Engineer: An arginine on a loop of our target, a HigA family addiction module antidote protein from Acetobacteraceae, reaches toward the first helix of a 63-residue minibinder.

The target is: MTKPRIRTHPGEVLLEEFMRPLALSANALARDLAVPPNRITAIINPVAPRSITPDTALRLSRYFGTTPEFWMNLQAAHDLSKAQAESAERIAAEVQPRAA

The starting binder is: SKSKLHVKLDFLLGKAEDMAKNLKAAGAPQKYIKAAEDTVATLNPIIDELHEIEEKIDALANQ

Computed backbone of the complex, before any changes:
Amino acid sequence: MTKPRIRTHPGEVLLEEFMRPLALSANALARDLAVPPNRITAIINPVAPRSITPDTALRLSRYFGTTPEFWMNLQAAHDLSKAQAESAERIAAEVQPRAA
Amino acid sequence: SKSKLHVKLDFLLGKAEDMAKNLKAAGAPQKYIKAAEDTVATLNPIIDELHEIEEKIDALANQ
Repeated sequence: MTKPRIRTHPGEVLLEEFMRPLALSANALARDLAVPPNRITAIINPVAPRSITPDTALRLSRYFGTTPEFWMNLQAAHDLSKAQAESAERIAAEVQPRAA
Repeated sequence: SKSKLHVKLDFLLGKAEDMAKNLKAAGAPQKYIKAAEDTVATLNPIIDELHEIEEKIDALANQ
């Protein structure tokens, strides 16, 4: 393995594991969450997905019966793994651990 | 398209991670917290290996 694995964006999880199995369109989900339709399409966008915000995580958790942390932790896992893949060597060169 | 396998695996991993956090927040006995954390630790290398296999298959399909 030559690169760290980037964790799946929570938008892809939302699309593939929640929306598609339930036959929910972006428009239908947005209506049920009381958000603009473009919020959902931006989150599930395969090219440049938008982050799930705490407001969206709260709405998704209430609607689907997850915790809000389920969504926020997936977002953090994605963002951190992506940053590690892209920047970890540069950061290690620029920042040294604080002495204990 | 997408191999939906990596999505399913990261979905399951996310559930296991969330369970470990919920057990800690509830003050559950350490053995249950450790079991959930060990599940996450077991899943990570398996998912890494499957991801690598998927990349190799994709590379072969694009020859």

Analyst: That is target R7, on a loop with R5 and T8. The site also includes a hydrophobic patch formed by target V13, F18 and F70. Every structure and outcome here is computed, and none is measured in an assay.

Engineer: What does the swap V7W do in the binder's first helix?

Analyst: It is predicted to weaken binding greatly. The valine rests against target T8, E12, V13 and E16, while the tryptophan candidate has no reliable placement. The large ring probably does not fit.

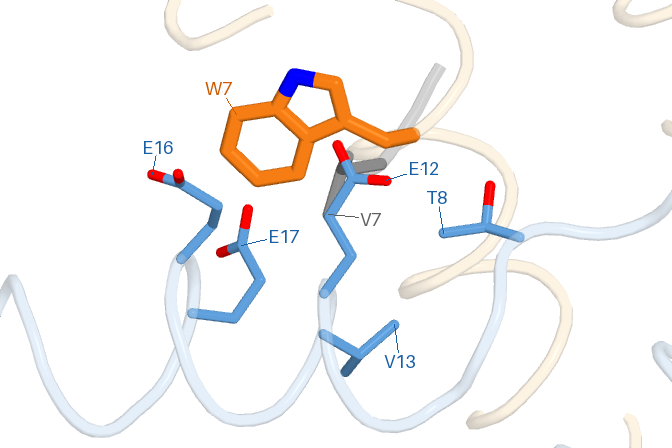
V7W, with the old side chain gray, the new one orange, and target T8, E12, V13, E16 and E17 blue. Here and below, any dashes link polar atoms that lie close in one sampled model; the description keeps to bonds found in a majority of the models.

Engineer: And N44L, in the second helix?

Analyst: The modelled interface deteriorates sharply. The asparagine only grazes target R5, yet with leucine the binder's position becomes uncertain. So slight a contact does not explain the loss.

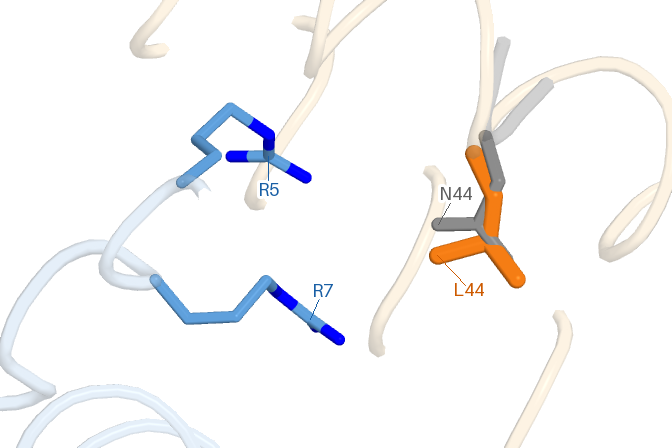
N44L laid onto the earlier pose, beside target R5 and R7.

Engineer: What about D10E, in the first helix?

Analyst: It is predicted to bind far better, and becomes the parent sequence, the base for further swaps. Both acids form salt bridges with target R5 and R7, though glutamate gives up the hydrogen bonds to target T8. Binder N44 also gains a hydrogen bond to R5. The longer side chain may meet the arginines at a more comfortable distance.

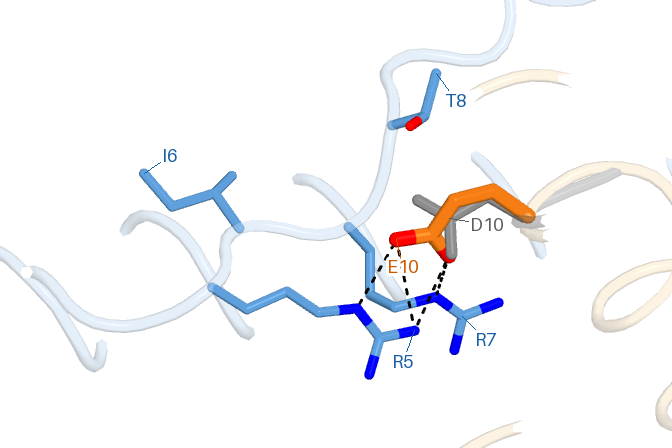
D10E with target R5, I6, R7 and T8.

Engineer: How does N22Q fare, farther along that helix?

Analyst: It is predicted to strengthen binding and is carried forward. Asparagine scarcely reaches target T67, whereas glutamine settles against it, plausibly thanks to its extra methylene. Binder K21 also gains packing against target N73.

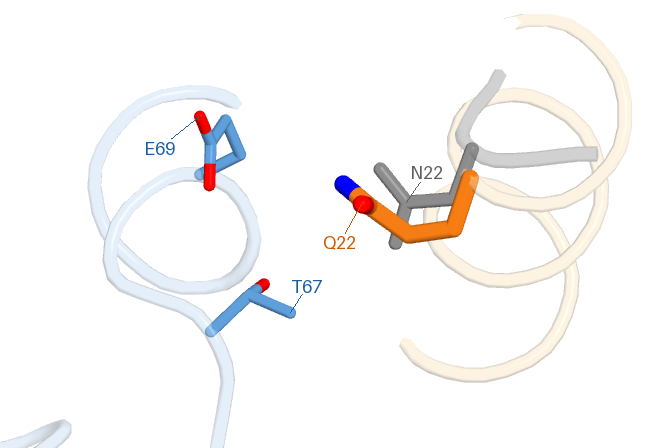
N22Q with target T67 and E69.

Engineer: What comes of H51N, in the second helix?

Analyst: Predicted binding is about the same, so the parent sequence stays. Histidine hydrogen-bonds to the backbone of target K3 and R5 and touches P4. Asparagine keeps only packing against R5, but binder E10 gains a hydrogen bond to target T8, which may compensate.

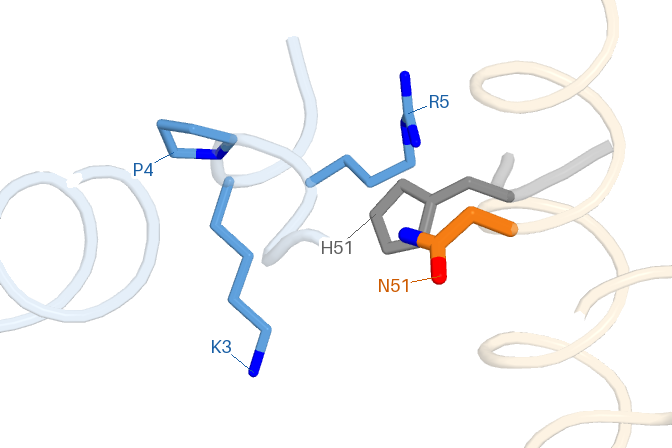
H51N with target K3, P4 and R5.

Engineer: And K15M, in the first helix?

Analyst: The modelled interface holds level, and the swap is not kept. Either side chain lies against target F70, suggesting that lysine's hydrocarbon stem already supplies what the ring needs.

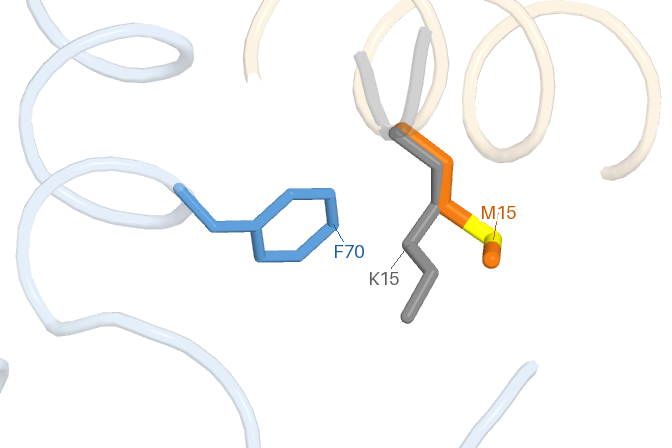
K15M with target F70.

Engineer: What does E52H do in the second helix?

Analyst: It leaves predicted binding essentially unchanged and is set aside. Histidine touches and hydrogen-bonds to target T2 as glutamate does, so the negative charge seems unnecessary here.

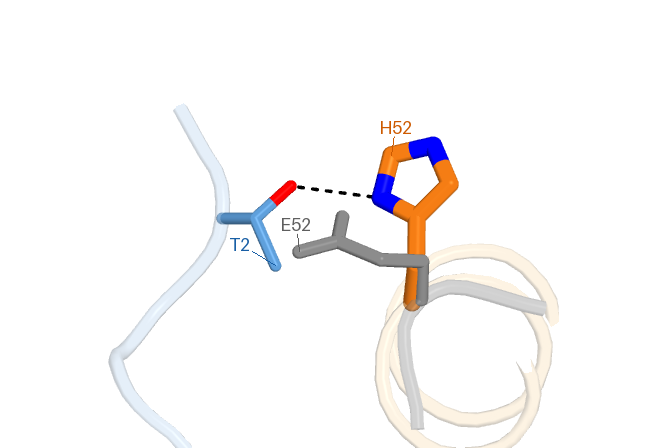
E52H with target T2.

Engineer: How about K21I, in the first helix?

Analyst: This candidate is predicted to bind about as well as the parent sequence, which stands. Lysine leans on target N73 and isoleucine hardly reaches it, so that contact appears to contribute little.

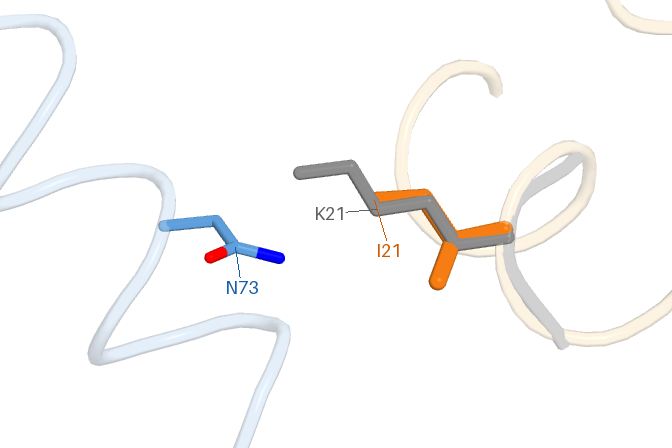
K21I with target N73.

Engineer: And E17L, on the same binder helix?

Analyst: It is predicted to bind far worse. Binder E17 forms a salt bridge with target R7, while leucine makes no lasting contact with the target. Losing a charged partner for the arginine is the likely cost.

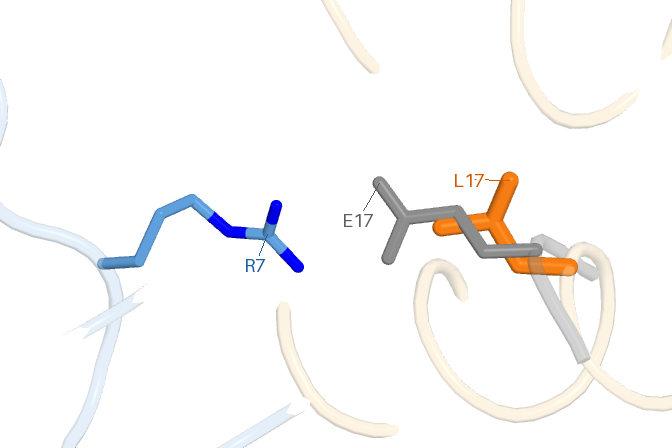
Binder E17L with target R7.

Engineer: What happens with Q22K?

Analyst: The modelled interface deteriorates, so glutamine stays. Lysine still touches target T67, but binder K15 loses its packing against target F70. That loss may contribute, though the contacts at position 22 itself offer no explanation.

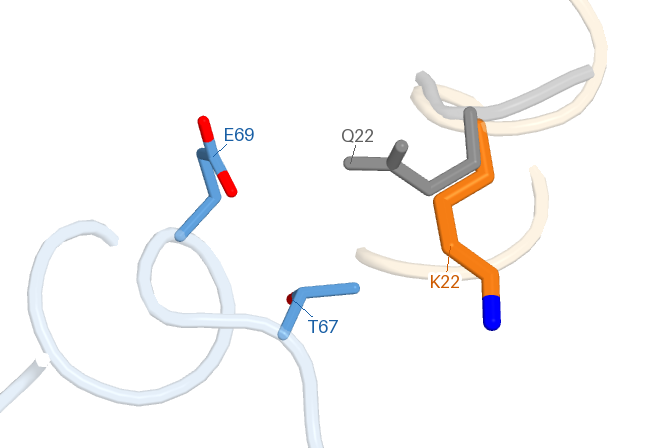
Q22K with target T67 and E69.

Engineer: What about E17Q in the binder?

Analyst: It is predicted to weaken binding severely. The parent sequence has the salt bridge to target R7, while this candidate finds no dependable pose. Glutamine is close to glutamate in size and still polar, so together with the leucine result this points to the charge as what matters.

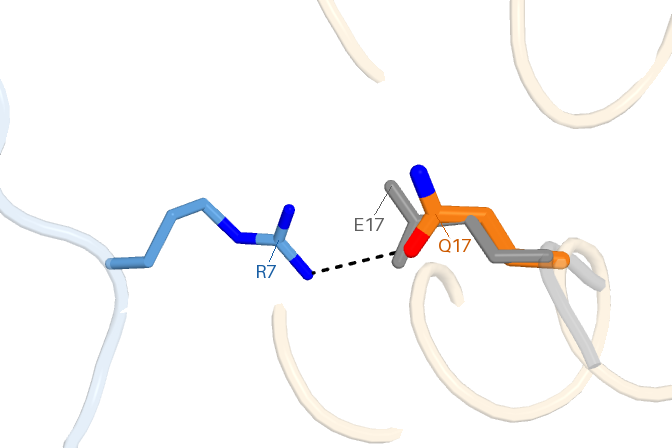
Binder E17Q with target R7.

Engineer: And D48P, in the second helix?

Analyst: It is predicted to bind worse. The salt bridge to target R5 gives way to simple packing, and binder H51 loses contacts with target K3, P4 and R5. Proline removes the charge and may also distort the helix.

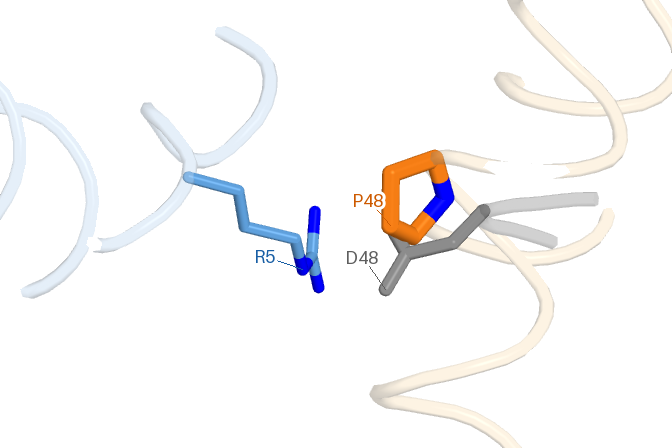
D48P beside target R5, with the old binder laid onto the new pose.

Engineer: How does L12K+K15M+Y32D fare, spanning both helices?

Analyst: The modelled interface improves, and this becomes the parent sequence. Binder positions 12 and 32 have no persistent target contact before or after, and position 15 stays against target F70. Elsewhere, binder V7 gains contact with target V13, while binder K21 loses target N73. K15M alone makes no clear difference, so the other swaps or the combination presumably matter, but the contacts do not show how.

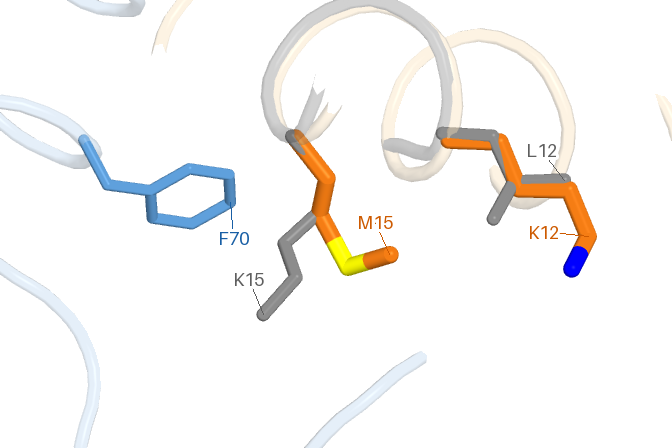
K15M and L12K, with target F70.

Engineer: What about E10L+L13A+I47K?

Analyst: That candidate is predicted to bind much worse and cannot be placed with confidence. In the parent sequence, binder E10 pairs with target R5 and R7, binder L13 lies against R7, and binder I47 against R5. Removing an acid, trimming a side chain and adding positive charge could each hurt near these arginines, but their effects cannot be separated.

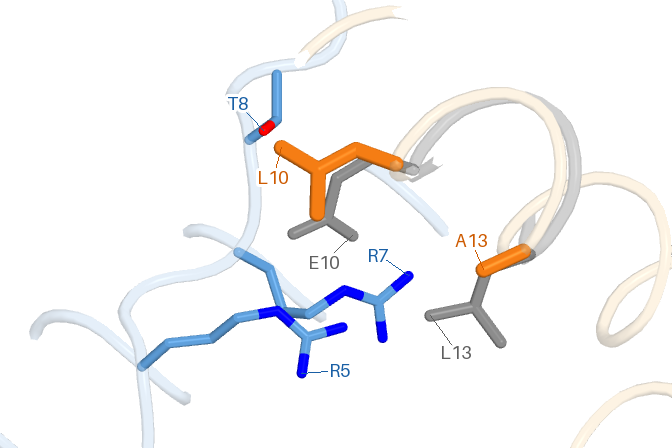
E10L and L13A laid onto the earlier pose, with target R5, R7 and T8.

Engineer: And M15L?

Analyst: Predicted binding hardly moves, and methionine stays. Leucine also rests on target F70, which seems to accept several kinds of aliphatic chain.

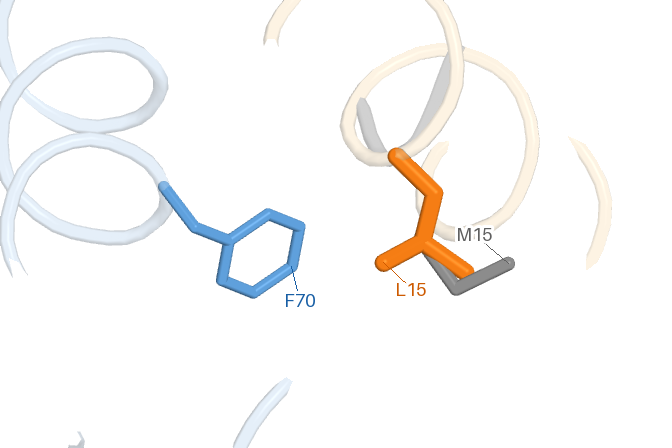
M15L with target F70.

Engineer: What does D18R do in the first helix?

Analyst: The modelled interface deteriorates badly. Aspartate hydrogen-bonds to target T67 and sits against both T67 and F70. Arginine keeps only the F70 contact, and binder Q22 loses T67 too. A long, positive side chain probably suits this spot less than a short hydrogen-bond acceptor.

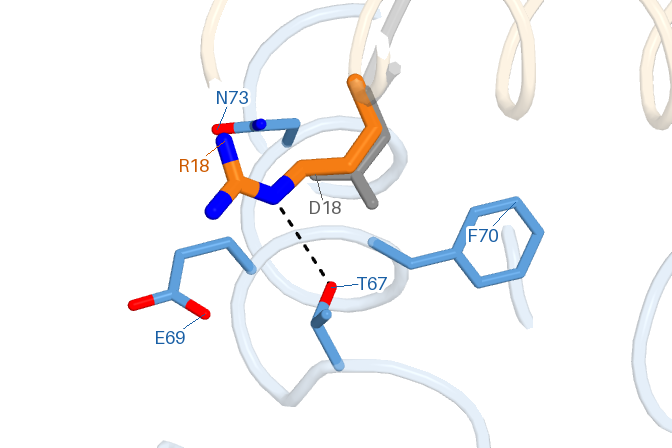
D18R with target T67, E69, F70 and N73.

Engineer: How about E10Q+D48S+H51Q?

Analyst: The combination is predicted to weaken binding greatly, leaving no trustworthy pose. It removes the acids through which binder E10 pairs with target R5 and R7 and binder D48 with R5, and replaces the histidine lying against R5. Lost charge pairing is a reasonable inference, though no single swap can be blamed.

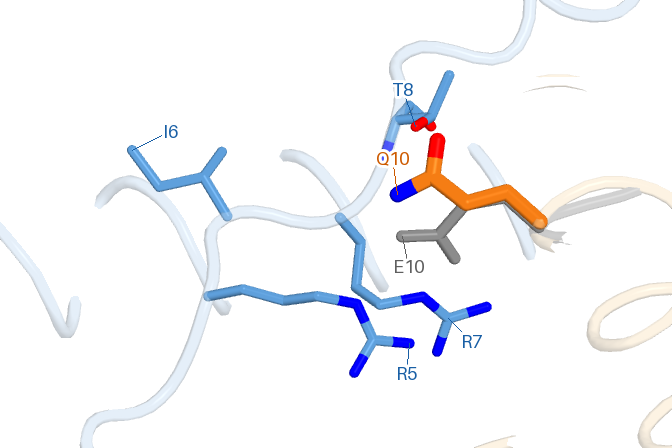
E10Q laid onto the earlier pose, with target R5, I6, R7 and T8.

Engineer: And H51Y?

Analyst: It is predicted to bind about equally well and is not adopted. Histidine touches target R5, while tyrosine has no stable contact. As with asparagine, the position looks tolerant.

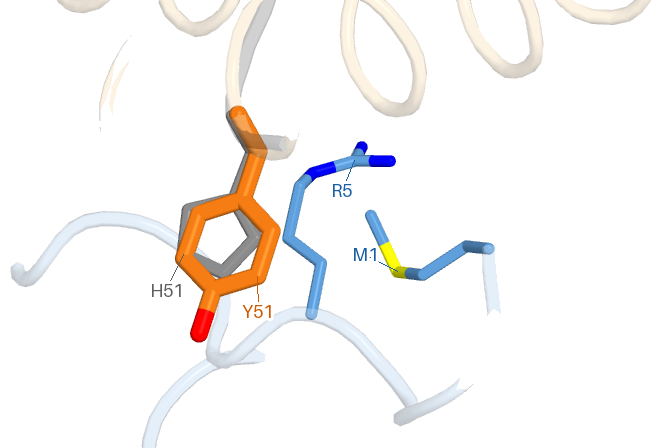
H51Y with target M1 and R5.

Engineer: What comes of F11I+D18E+I47L?

Analyst: It is predicted to bind far worse. Binder F11 nestles against target V13, E17, F18 and F70, and isoleucine no longer reaches F18. Glutamate at binder position 18 keeps the hydrogen bond to target T67, but leaves F70 and approaches the like-charged target E69. Leucine at position 47 preserves the contact with target R5. Poorer hydrophobic filling and charge repulsion are both plausible causes, and neither is isolated.

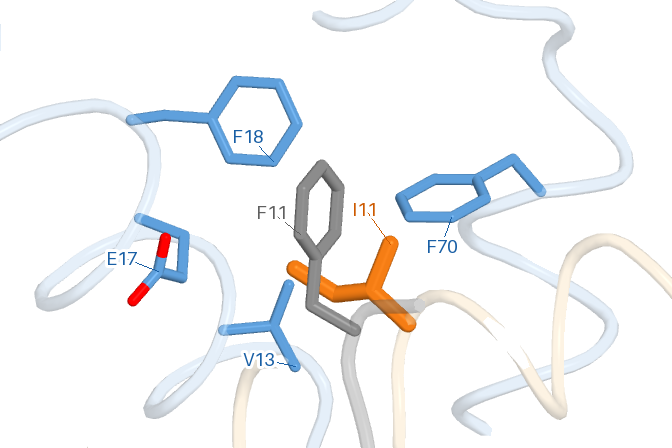
F11I with target V13, E17, F18 and F70.

Engineer: Which candidate is best overall?

Analyst: The one carrying D10E+L12K+K15M+N22Q+Y32D, which has a confidently modelled interface and is predicted to bind far better than the start.

Its sequence is: SKSKLHVKLEFKLGMAEDMAKQLKAAGAPQKDIKAAEDTVATLNPIIDELHEIEEKIDALANQ

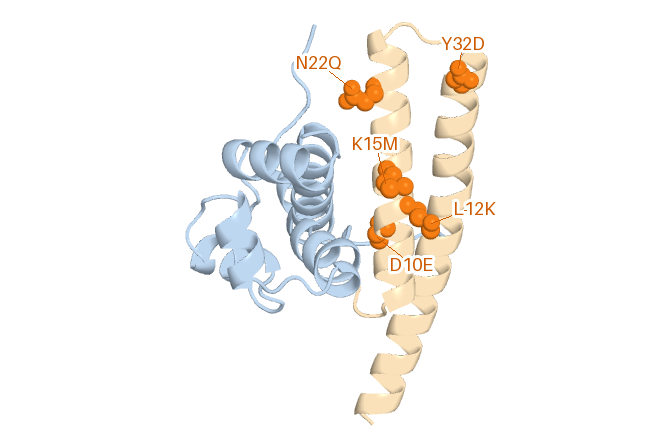
The final complex, with the target pale blue, the binder pale orange and the side chains that differ from the start as orange spheres.

Engineer: So what does this target want from a binder?

Analyst: The predictions favor acids facing target R5 and R7: glutamate at binder positions 10 and 17 and aspartate at 48, with binder L13 and I47 packed alongside and asparagine kept at 44. Around the hydrophobic patch, they favor a compact valine at binder position 7 and an aliphatic stretch at 15. Phenylalanine at 11 probably belongs there too, though that evidence comes from combined swaps. Beside target T67, they favor aspartate at binder position 18 and glutamine at 22. Binder positions 21, 51 and 52 appear more forgiving.

In the binder, the predictions argue against neutralizing the acids that face the arginines, and against tryptophan at 7, arginine at 18, lysine at 22, leucine at 44 and proline at 48.